# Designing an antibody Fv against MraZ

The target, transcriptional regulator MraZ from Bacillota: MFFGEYRHNMDTKGRLSIPSKMRNQCGSLVYVTRGNEGCLNVYNEEGWNAYYQGLAQLSQRKKEARKFLRLVQSKTHDIEFDKTGRINIPADLRSLAGLEKECVIIGVGDHMEIWNQQKWESYYEENDADFDELSEMLEEE

The starting Fv: VH: QITLKESGPTLVKPTQTLTLTCTVSGFSLTDFGVHWIRQPPGKALEWLGVIYYNDKKDYNAAFMSRLTITKDNSKNQVVLTMNNMDPVDTATYYCARTSDGYLGLEYWGQGTLVTVSS VL: DIQMTQSPSSLSASVGDRVTITCKASQDIGDSLAWYQQKPGKAPKLLIYDADYLQTGVPDRFSGSGYGTDFTFTISSLQPEDIATYFCQQSDDDPWTFGQGTKLEIK

Predicted structure:
């Protein structure tokens, strides 16, 4: 289970360290793909298989799910950890997420997300005030 | 609290083998690598090598023929072995660990002076 | 191996002075540079990582700058406790290499 928030710098070659507490829940590689709200999603093998199976099943029946699956899959990379625990994020994914030197890595249960730090801080500030309202909505139908 | 501590002999005769142990606390050797660095008296630091969290190793090519780094994850120990010691190998030997998230060496042992003389 | 050339090798300054130390890499290392402070008989202490990021707990009178091959370390207002030897270090490629050090003394 992935949780917490970690501030890490990406080097000039696009390498980003994954926090040790998250990395030790992964095998030798992760699956990195486009996330929502301008982040990247990072899955271990188990999380990726579950995500992909859900999407693939929907795409058999729904045209819009097929479109989404193509957009996701065409930009998905399996990336091995290097010997220091970093992943080399491909340029196309860095561009899609607007990643710069300063990154934030968060856990959201079954996967991790990588954000541009300024984008994450803006996202958090904009939505933090709504915490109680969001909680109450989820308890209601 | 993260700590590293070097232990072993402080005097070694020329041609003998040096064995130093780095004992770590506050982190797991399955999560972080340990670097060995030495400093001859009054001189620059020299990086000797590293054993990584995944058991891979890198050695400084200048020392590679006589240097071995091993570890025991369950004992929290990393062992440096250096063969065929010479008086020029007299130095303070450190073990160190990087920060989580960047490659700066944030945590250092206090070091142990090893003198090589007859 | 990437050679790290520090200058000056030693310097003397007064309390309150601005101190500048330079470090030059023999090849482009991007921002993969750290600065360390070492006091006599002690292990090095990390001050600056990624060329210009201040390590937690380090006073903000310390700063770093640079990219590629030319790097600068600055103490904006020298304090008595800053007497030490300062080292740069690259982590771009193996073996990791250190500058020869700059010994800083108070006049």
């Amino acid at each position: 289970m992935f949780f917490g928030e970690y501030r890490h710098n990406m080097d000039t070659k696009g390498r980003l360290s994954i926090p040790s507490k998250m990395r030790n829940q992964c095998g030798s590689l992760v699956y990195v793909t486009r996330g929502n709200e301008g982040c990247l999603n990072v899955y271990n093998e188990e999380g990726w298989n579950a995500y992909y199976q859900g999407l693939a099943q929907l795409s058999q029946r729904k045209k819009e799910a097929r479109k989404f699956l193509r957009l996701v899959q065409s930009k998905t990379h399996d990336i091995e950890f290097d010997k220091t625990g970093r992943i080399n994020i491909p340029a196309d994914l860095r561009s899609l997420a607007g990643l710069e030197k300063e990154c934030v890595i968060i856990g959201v249960g079954d996967h991790m997300e990588i954000w541009n730090q300024q984008k994450w801080e803006s996202y958090y500030e904009e939505n933090d005030a709504d915490f109680d309202e969001l909680s109450e909505m989820l308890e209601e139908e | 609290q993260i700590t590293l501590k070097e232990s072993g002999p402080t005097l070694v005769k020329p041609t003998q083998t040096l064995t130093l142990t780095c004992t770590v606390s506050g982190f797991s050797l399955t999560d972080f690598g340990v670097h060995w660095i030495r400093q001859p008296p009054g001189k620059a630091l020299e990086w000797l090598g590293v054993i990584y969290y995944n058991d891979k190793k890198d050695y400084n090519a200048a020392f590679m023929s006589r240097l071995t780094i091993t570890k025991d994850n369950s004992k929290n120990q990393v062992v440096l072995t250096m063969n065929n010691m010479d008086p020029v190998d007299t130095a303070t030997y450190y073990c160190a660990r990087t920060s989580d998230g960047y490659l700066g060496l944030e945590y250092w042992g206090q070091g142990t002076l090893v003198t090589v003389s007859s | 191996d990437i050679q790290m050339t520090q200058s000056p090798s030693s310097l003397s300054a007064s309390v309150g002075d601005r101190v500048t130390i330079t470090c030059k890499a023999s090849q482009d290392i991007g921002d993969s540079l750290a600065w360390y402070q070492q006091k006599p008989g002690k292990a090095p202490k990390l001050l600056i990582y990624d060329a210009d990021y201040l390590q937690t707990g380090v006073p903000d009178r310390f700063s770093g700058s640079g990219y590629g091959t030319d790097f600068t370390f600055t103490i904006s207002s020298l304090q008595p406790e800053d007497i030490a030897t300062y080292f740069c270090q690259q982590s771009d490629d193996d073996p990791w290499t250190f500058g020869q050090g700059t010994k800083l003394e108070i006049k």

The heavy chain covers target P19, the helical residues S20 and R23, and the loop around K83 and T84. The light chain faces target N9, T12, K13, K101 and E102. Binder residues are marked heavy or light, and unmarked ones belong to MraZ. Numbering is sequential along each chain. All structures and binding effects here come from computer prediction, not from experiments.

## The S20 helix and the N9 patch

Problem 1. What follows from D to L at heavy position 100 (CDR-H3) and Y to N at light position 53 (CDR-L2)?

Solution. Predicted affinity falls steeply, so the start remains the parent sequence, the design each step builds on. Heavy D100 hydrogen-bonds to the side chain and backbone of S20, which leucine's side chain cannot do. Light Y53 covers N9, K101 and E102. The variant cannot be placed reliably, and either loss may be responsible.

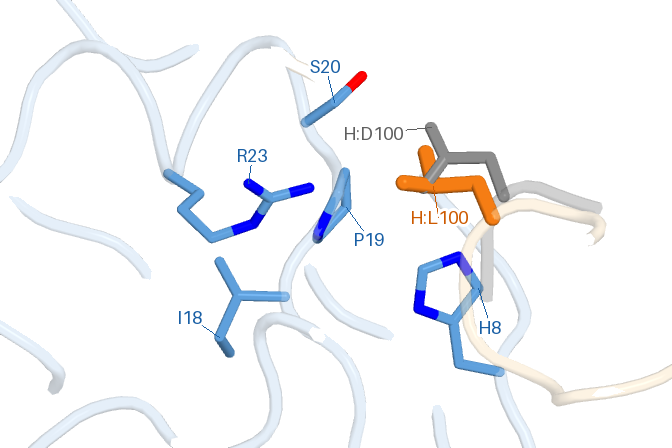
D to L at heavy position 100, overlaid on the parent's pose near P19 and S20, with the old side chain gray, the new orange and the target blue. Here and below, any dashes link polar atoms that lie close in one sampled model; some don't hold up in repeat predictions, and the text doesn't count them.

Problem 2. How do K to E at heavy position 56, Y to H at heavy 102 and Y to F at light 53 fare?

Solution. The design ranks better and becomes the parent sequence. Heavy E56 gains contact with K83, plausibly helped by the charge reversal. Light F53 keeps the ring's packing without the hydrogen bond to E102. Heavy 102 has no lasting contact either way, and light D94 loses its salt bridge to K83. No single replacement can be credited.

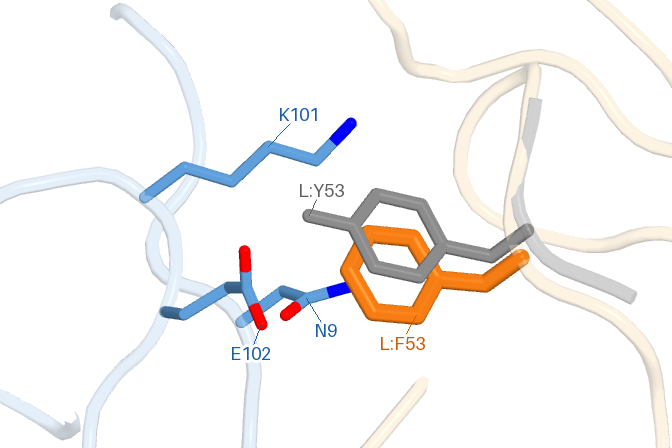
Y to F at light position 53, beside N9, K101 and E102.

## Around the target's lysines

Problem 3. What comes of L to I at light position 33 and D to T at light 94?

Solution. Predicted affinity rises, and both replacements carry forward. Neither position holds a contact with MraZ before or after, so the contacts leave this gain unexplained.

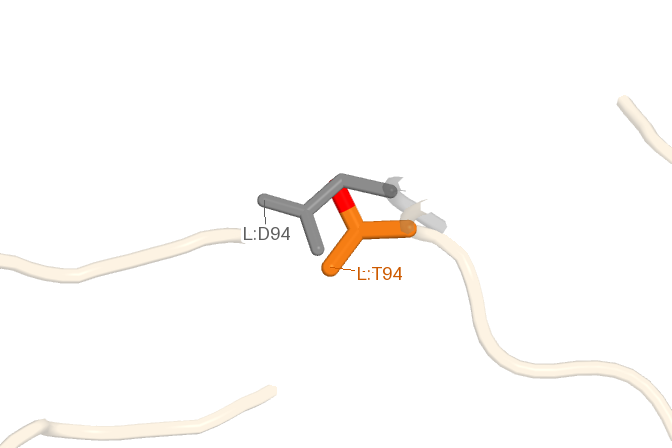
D to T at light position 94, with no target residue near enough to draw.

Problem 4. What happens with Y to D at heavy position 52, D to Q at light 52 and D to E at light 92?

Solution. This step ranks far worse and is dropped. In the parent sequence, heavy Y52 rests against K83 and T84, while light D52 and D92 form salt bridges with K101 and K13 respectively. No dependable complex emerges. Perhaps an acid cannot replace the ring's broad surface, even beside a lysine.

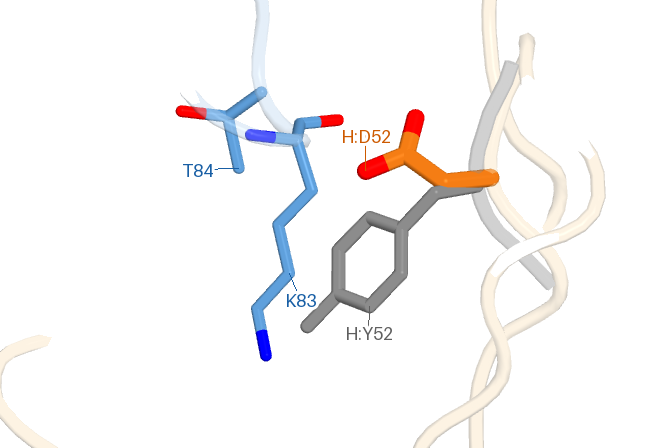
Y to D at heavy position 52, overlaid on the parent's pose near K83 and T84.

Problem 5. Where do L to H at heavy position 103, D to Q at light 50 and F to L at light 53 lead?

Solution. Predicted affinity is about level, and the parent sequence stays. Heavy H103 keeps contact with T84 and adds a hydrogen bond, but light Q50 loses N9 and light L53 loses E102. Elsewhere, heavy Y53 gains R23 and G85, and light D31 gains T12. Gains and losses may cancel.

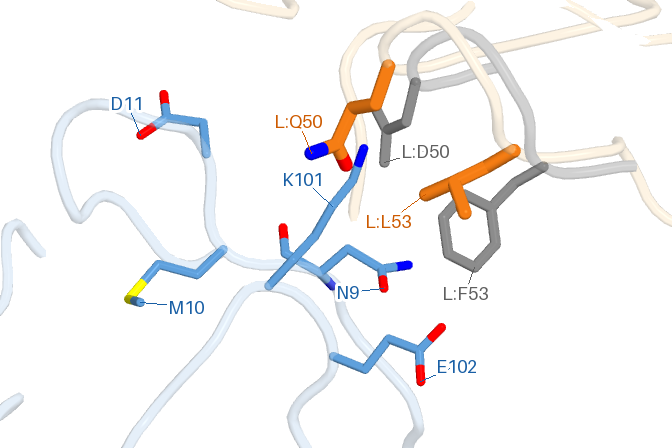
D to Q at light position 50 and F to L at light 53, near N9, K101 and E102.

Problem 6. What about Y to R at heavy position 53, D to Y at heavy 100 and L to W at heavy 103?

Solution. A large fall in predicted affinity rules them out. Heavy Y53 normally touches K83 and hydrogen-bonds to the D82 backbone. Arginine might repel K83, and the new rings might crowd S20 and T84, but no trustworthy pose confirms this.

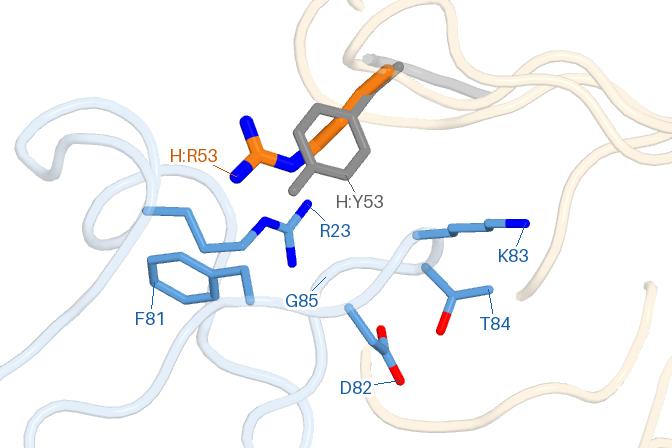
Y to R at heavy position 53, near R23, D82 and K83.

Problem 7. How does the design respond to Y to E at heavy position 52, E to Y at heavy 56 and D to E at light 31?

Solution. It ranks far worse, and the parent sequence stands. Both original heavy residues lie against K83, and light D31 pairs with K101. The variant's placement is uncertain, but the fit around either lysine could be disturbed.

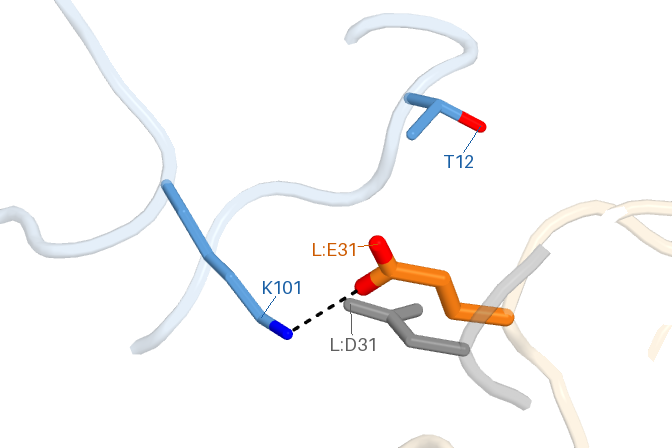
D to E at light position 31, near T12 and K101.

Problem 8. What results from D to Y at heavy position 31 with Y to D at heavy 52?

Solution. Predicted affinity drops sharply, and neither is kept. The parent's backbone hydrogen bond between heavy D31 and R23 is at stake, as is the ring on K83 and T84. No clear pose forms. Suspicion grows around heavy Y52, though it has not changed alone.

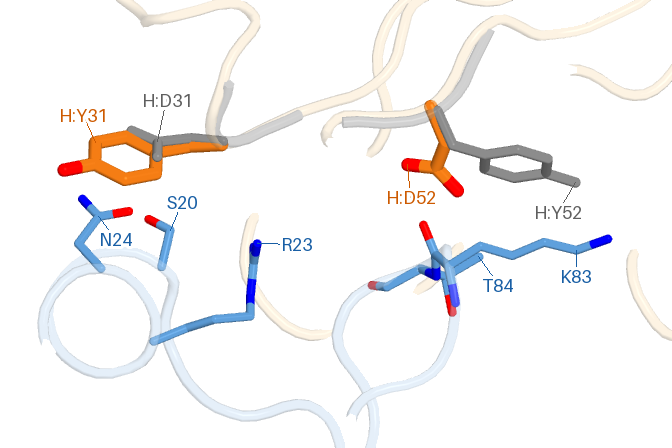
D to Y at heavy position 31 and Y to D at heavy 52, overlaid on the parent's pose near R23, K83 and T84.

Problem 9. What do A to L at light position 51 and D to S at light 92 do?

Solution. The ranking hardly moves, so the parent sequence remains. Light L51 only grazes K101, and light S92 gives up the salt bridge to K13, suggesting that this bridge is dispensable.

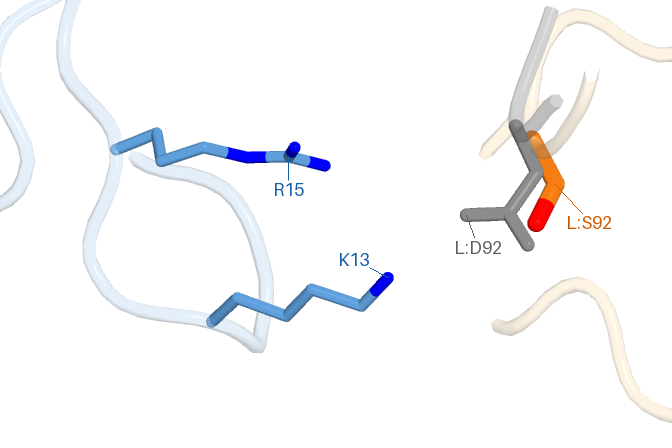
D to S at light position 92, near K13 and R15.

## The T84 loop and the neighbouring helix

Problem 10. How do F to P at heavy position 32 and L to P at heavy 103 rank?

Solution. They rank far worse and are discarded. Heavy 32 leaves S20 for a faint touch on R23, and heavy 103 leaves T84. Despite new contacts from heavy T30, D31 and Y53, heavy D100 loses P19 and its bond to the S20 backbone. The prolines probably distort the loops.

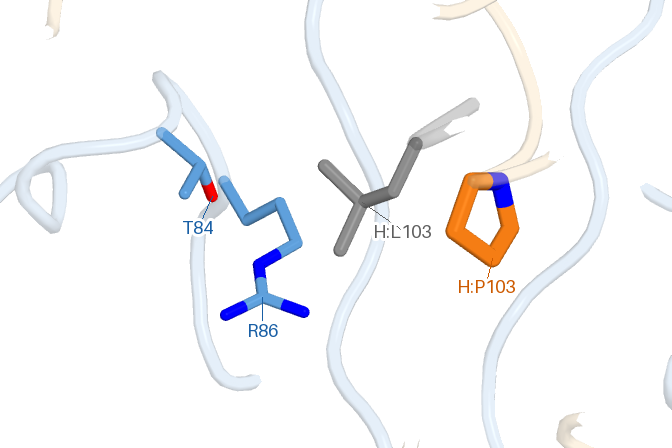
L to P at heavy position 103, near T84 and R86.

Problem 11. What is the effect of Y to T at heavy position 52 and F to V at light 53?

Solution. Predicted affinity plunges, leaving the parent sequence in place. The variant finds no convincing position. Short, branched side chains probably cannot span the surfaces that the rings cover, at K83 and T84 and at N9, K101 and E102.

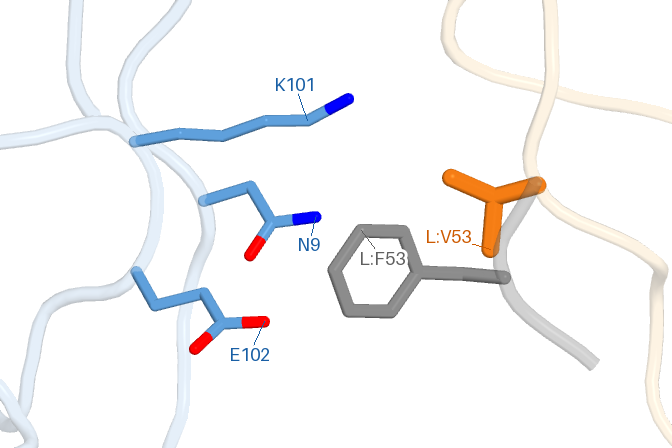
F to V at light position 53, beside N9, K101 and E102.

Problem 12. What follows from N to Y at heavy position 54 and D to N at heavy 100?

Solution. The pair ranks far worse and is set aside. With no reliable complex, the cause stays open. Tyrosine may be too bulky where heavy N54 meets K83, or a neutral amide may accept hydrogen bonds from S20 less well than aspartate.

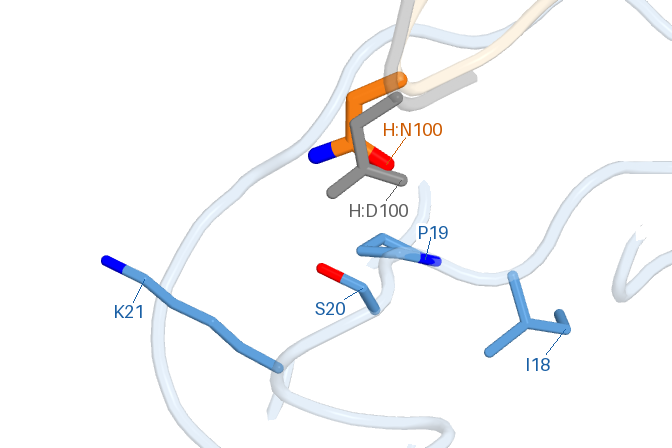
D to N at heavy position 100, near P19 and S20.

Problem 13. Within CDR-H2, how do Y to D at heavy position 52, Y to M at heavy 53 and N to Q at heavy 54 fare?

Solution. Predicted affinity falls a long way, and none carries forward. The original residues all touch K83, and methionine lacks a hydroxyl to offer the D82 backbone. The cradle around K83 is presumably lost, although the new pose is unresolved.

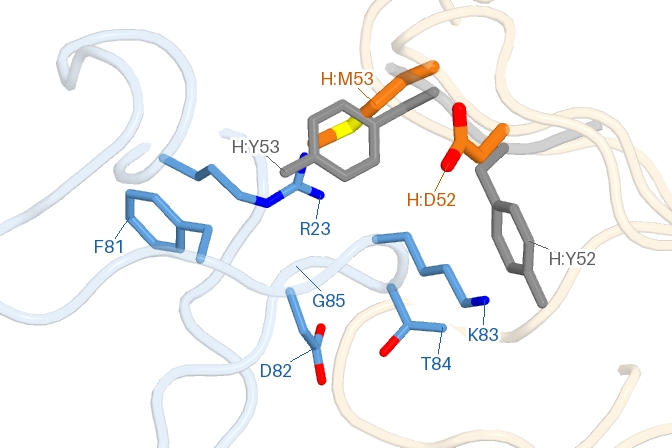
Y to M at heavy position 53 and Y to D at heavy 52, overlaid on the parent's pose near D82, K83 and T84.

Problem 14. What happens with F to L at heavy position 32 and W to Y at light 96?

Solution. Predicted affinity rises, giving a new parent sequence. Heavy L32 leaves S20 and brushes R23, while light Y96 just reaches T84, where tryptophan has no stable contact. Heavy D31 now leans on S20, and heavy Y53 on R23. The smaller side chains may let their neighbours settle, but their shares cannot be separated.

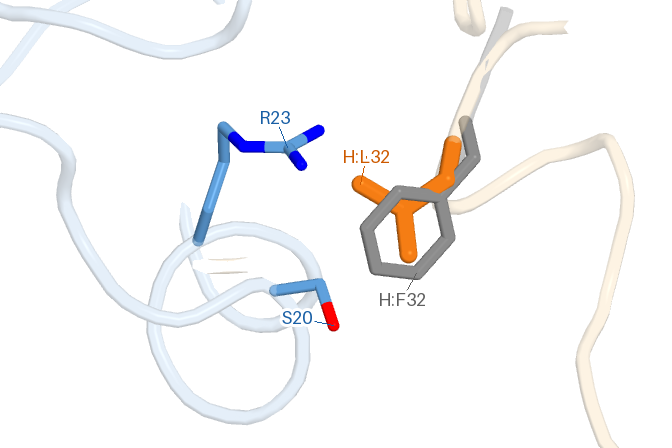
F to L at heavy position 32, near S20 and R23.

## CDR-L2 at N9 and K101

Problem 15. What comes of D to W at light position 50 and F to N at light 53?

Solution. The design ranks worse and is not kept. Light W50 lies against H8 and N9 but forfeits aspartate's hydrogen bonds with N9 and K101. Light N53 merely skims N9. The new packing apparently fails to repay these losses.

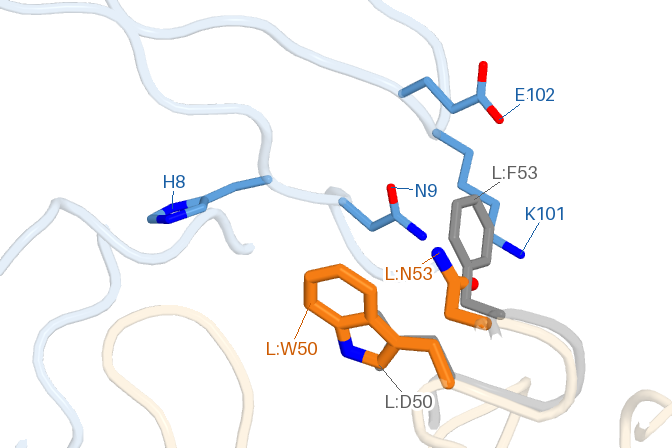
D to W at light position 50 and F to N at light 53, near H8, N9, K101 and E102.

## The whole interface

The best design combines steps 2, 3 and 14 and ranks far better than the start: VH: QITLKESGPTLVKPTQTLTLTCTVSGFSLTDLGVHWIRQPPGKALEWLGVIYYNDEKDYNAAFMSRLTITKDNSKNQVVLTMNNMDPVDTATYYCARTSDGHLGLEYWGQGTLVTVSS VL: DIQMTQSPSSLSASVGDRVTITCKASQDIGDSIAWYQQKPGKAPKLLIYDADFLQTGVPDRFSGSGYGTDFTFTISSLQPEDIATYFCQQSDDTPYTFGQGTKLEIK

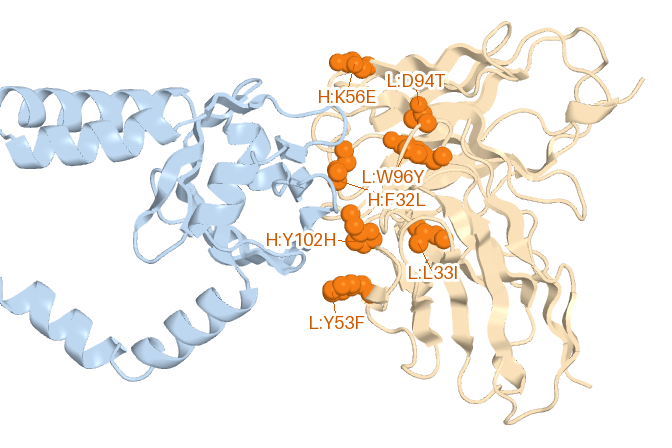
The final complex, with MraZ pale blue, the Fv pale orange and side chains that differ from the start as orange spheres.

Every step changes several residues, so lessons about single positions are inferences. The predictions favor surrounding K83 with tyrosines at heavy 52 and 53 and acids at heavy 56 and 58. They also favor aspartate at heavy 100 to hydrogen-bond with S20, and leucine, or possibly histidine, at heavy 103 against T84.

On the light chain, they favor acids at 31, 50 and 52 around K101, and phenylalanine at 53 across N9, K101 and E102, with leucine apparently tolerated. They weigh against acids or threonine at heavy 52, replacing heavy D100, asparagine or valine at light 53, and prolines together at heavy 32 and 103.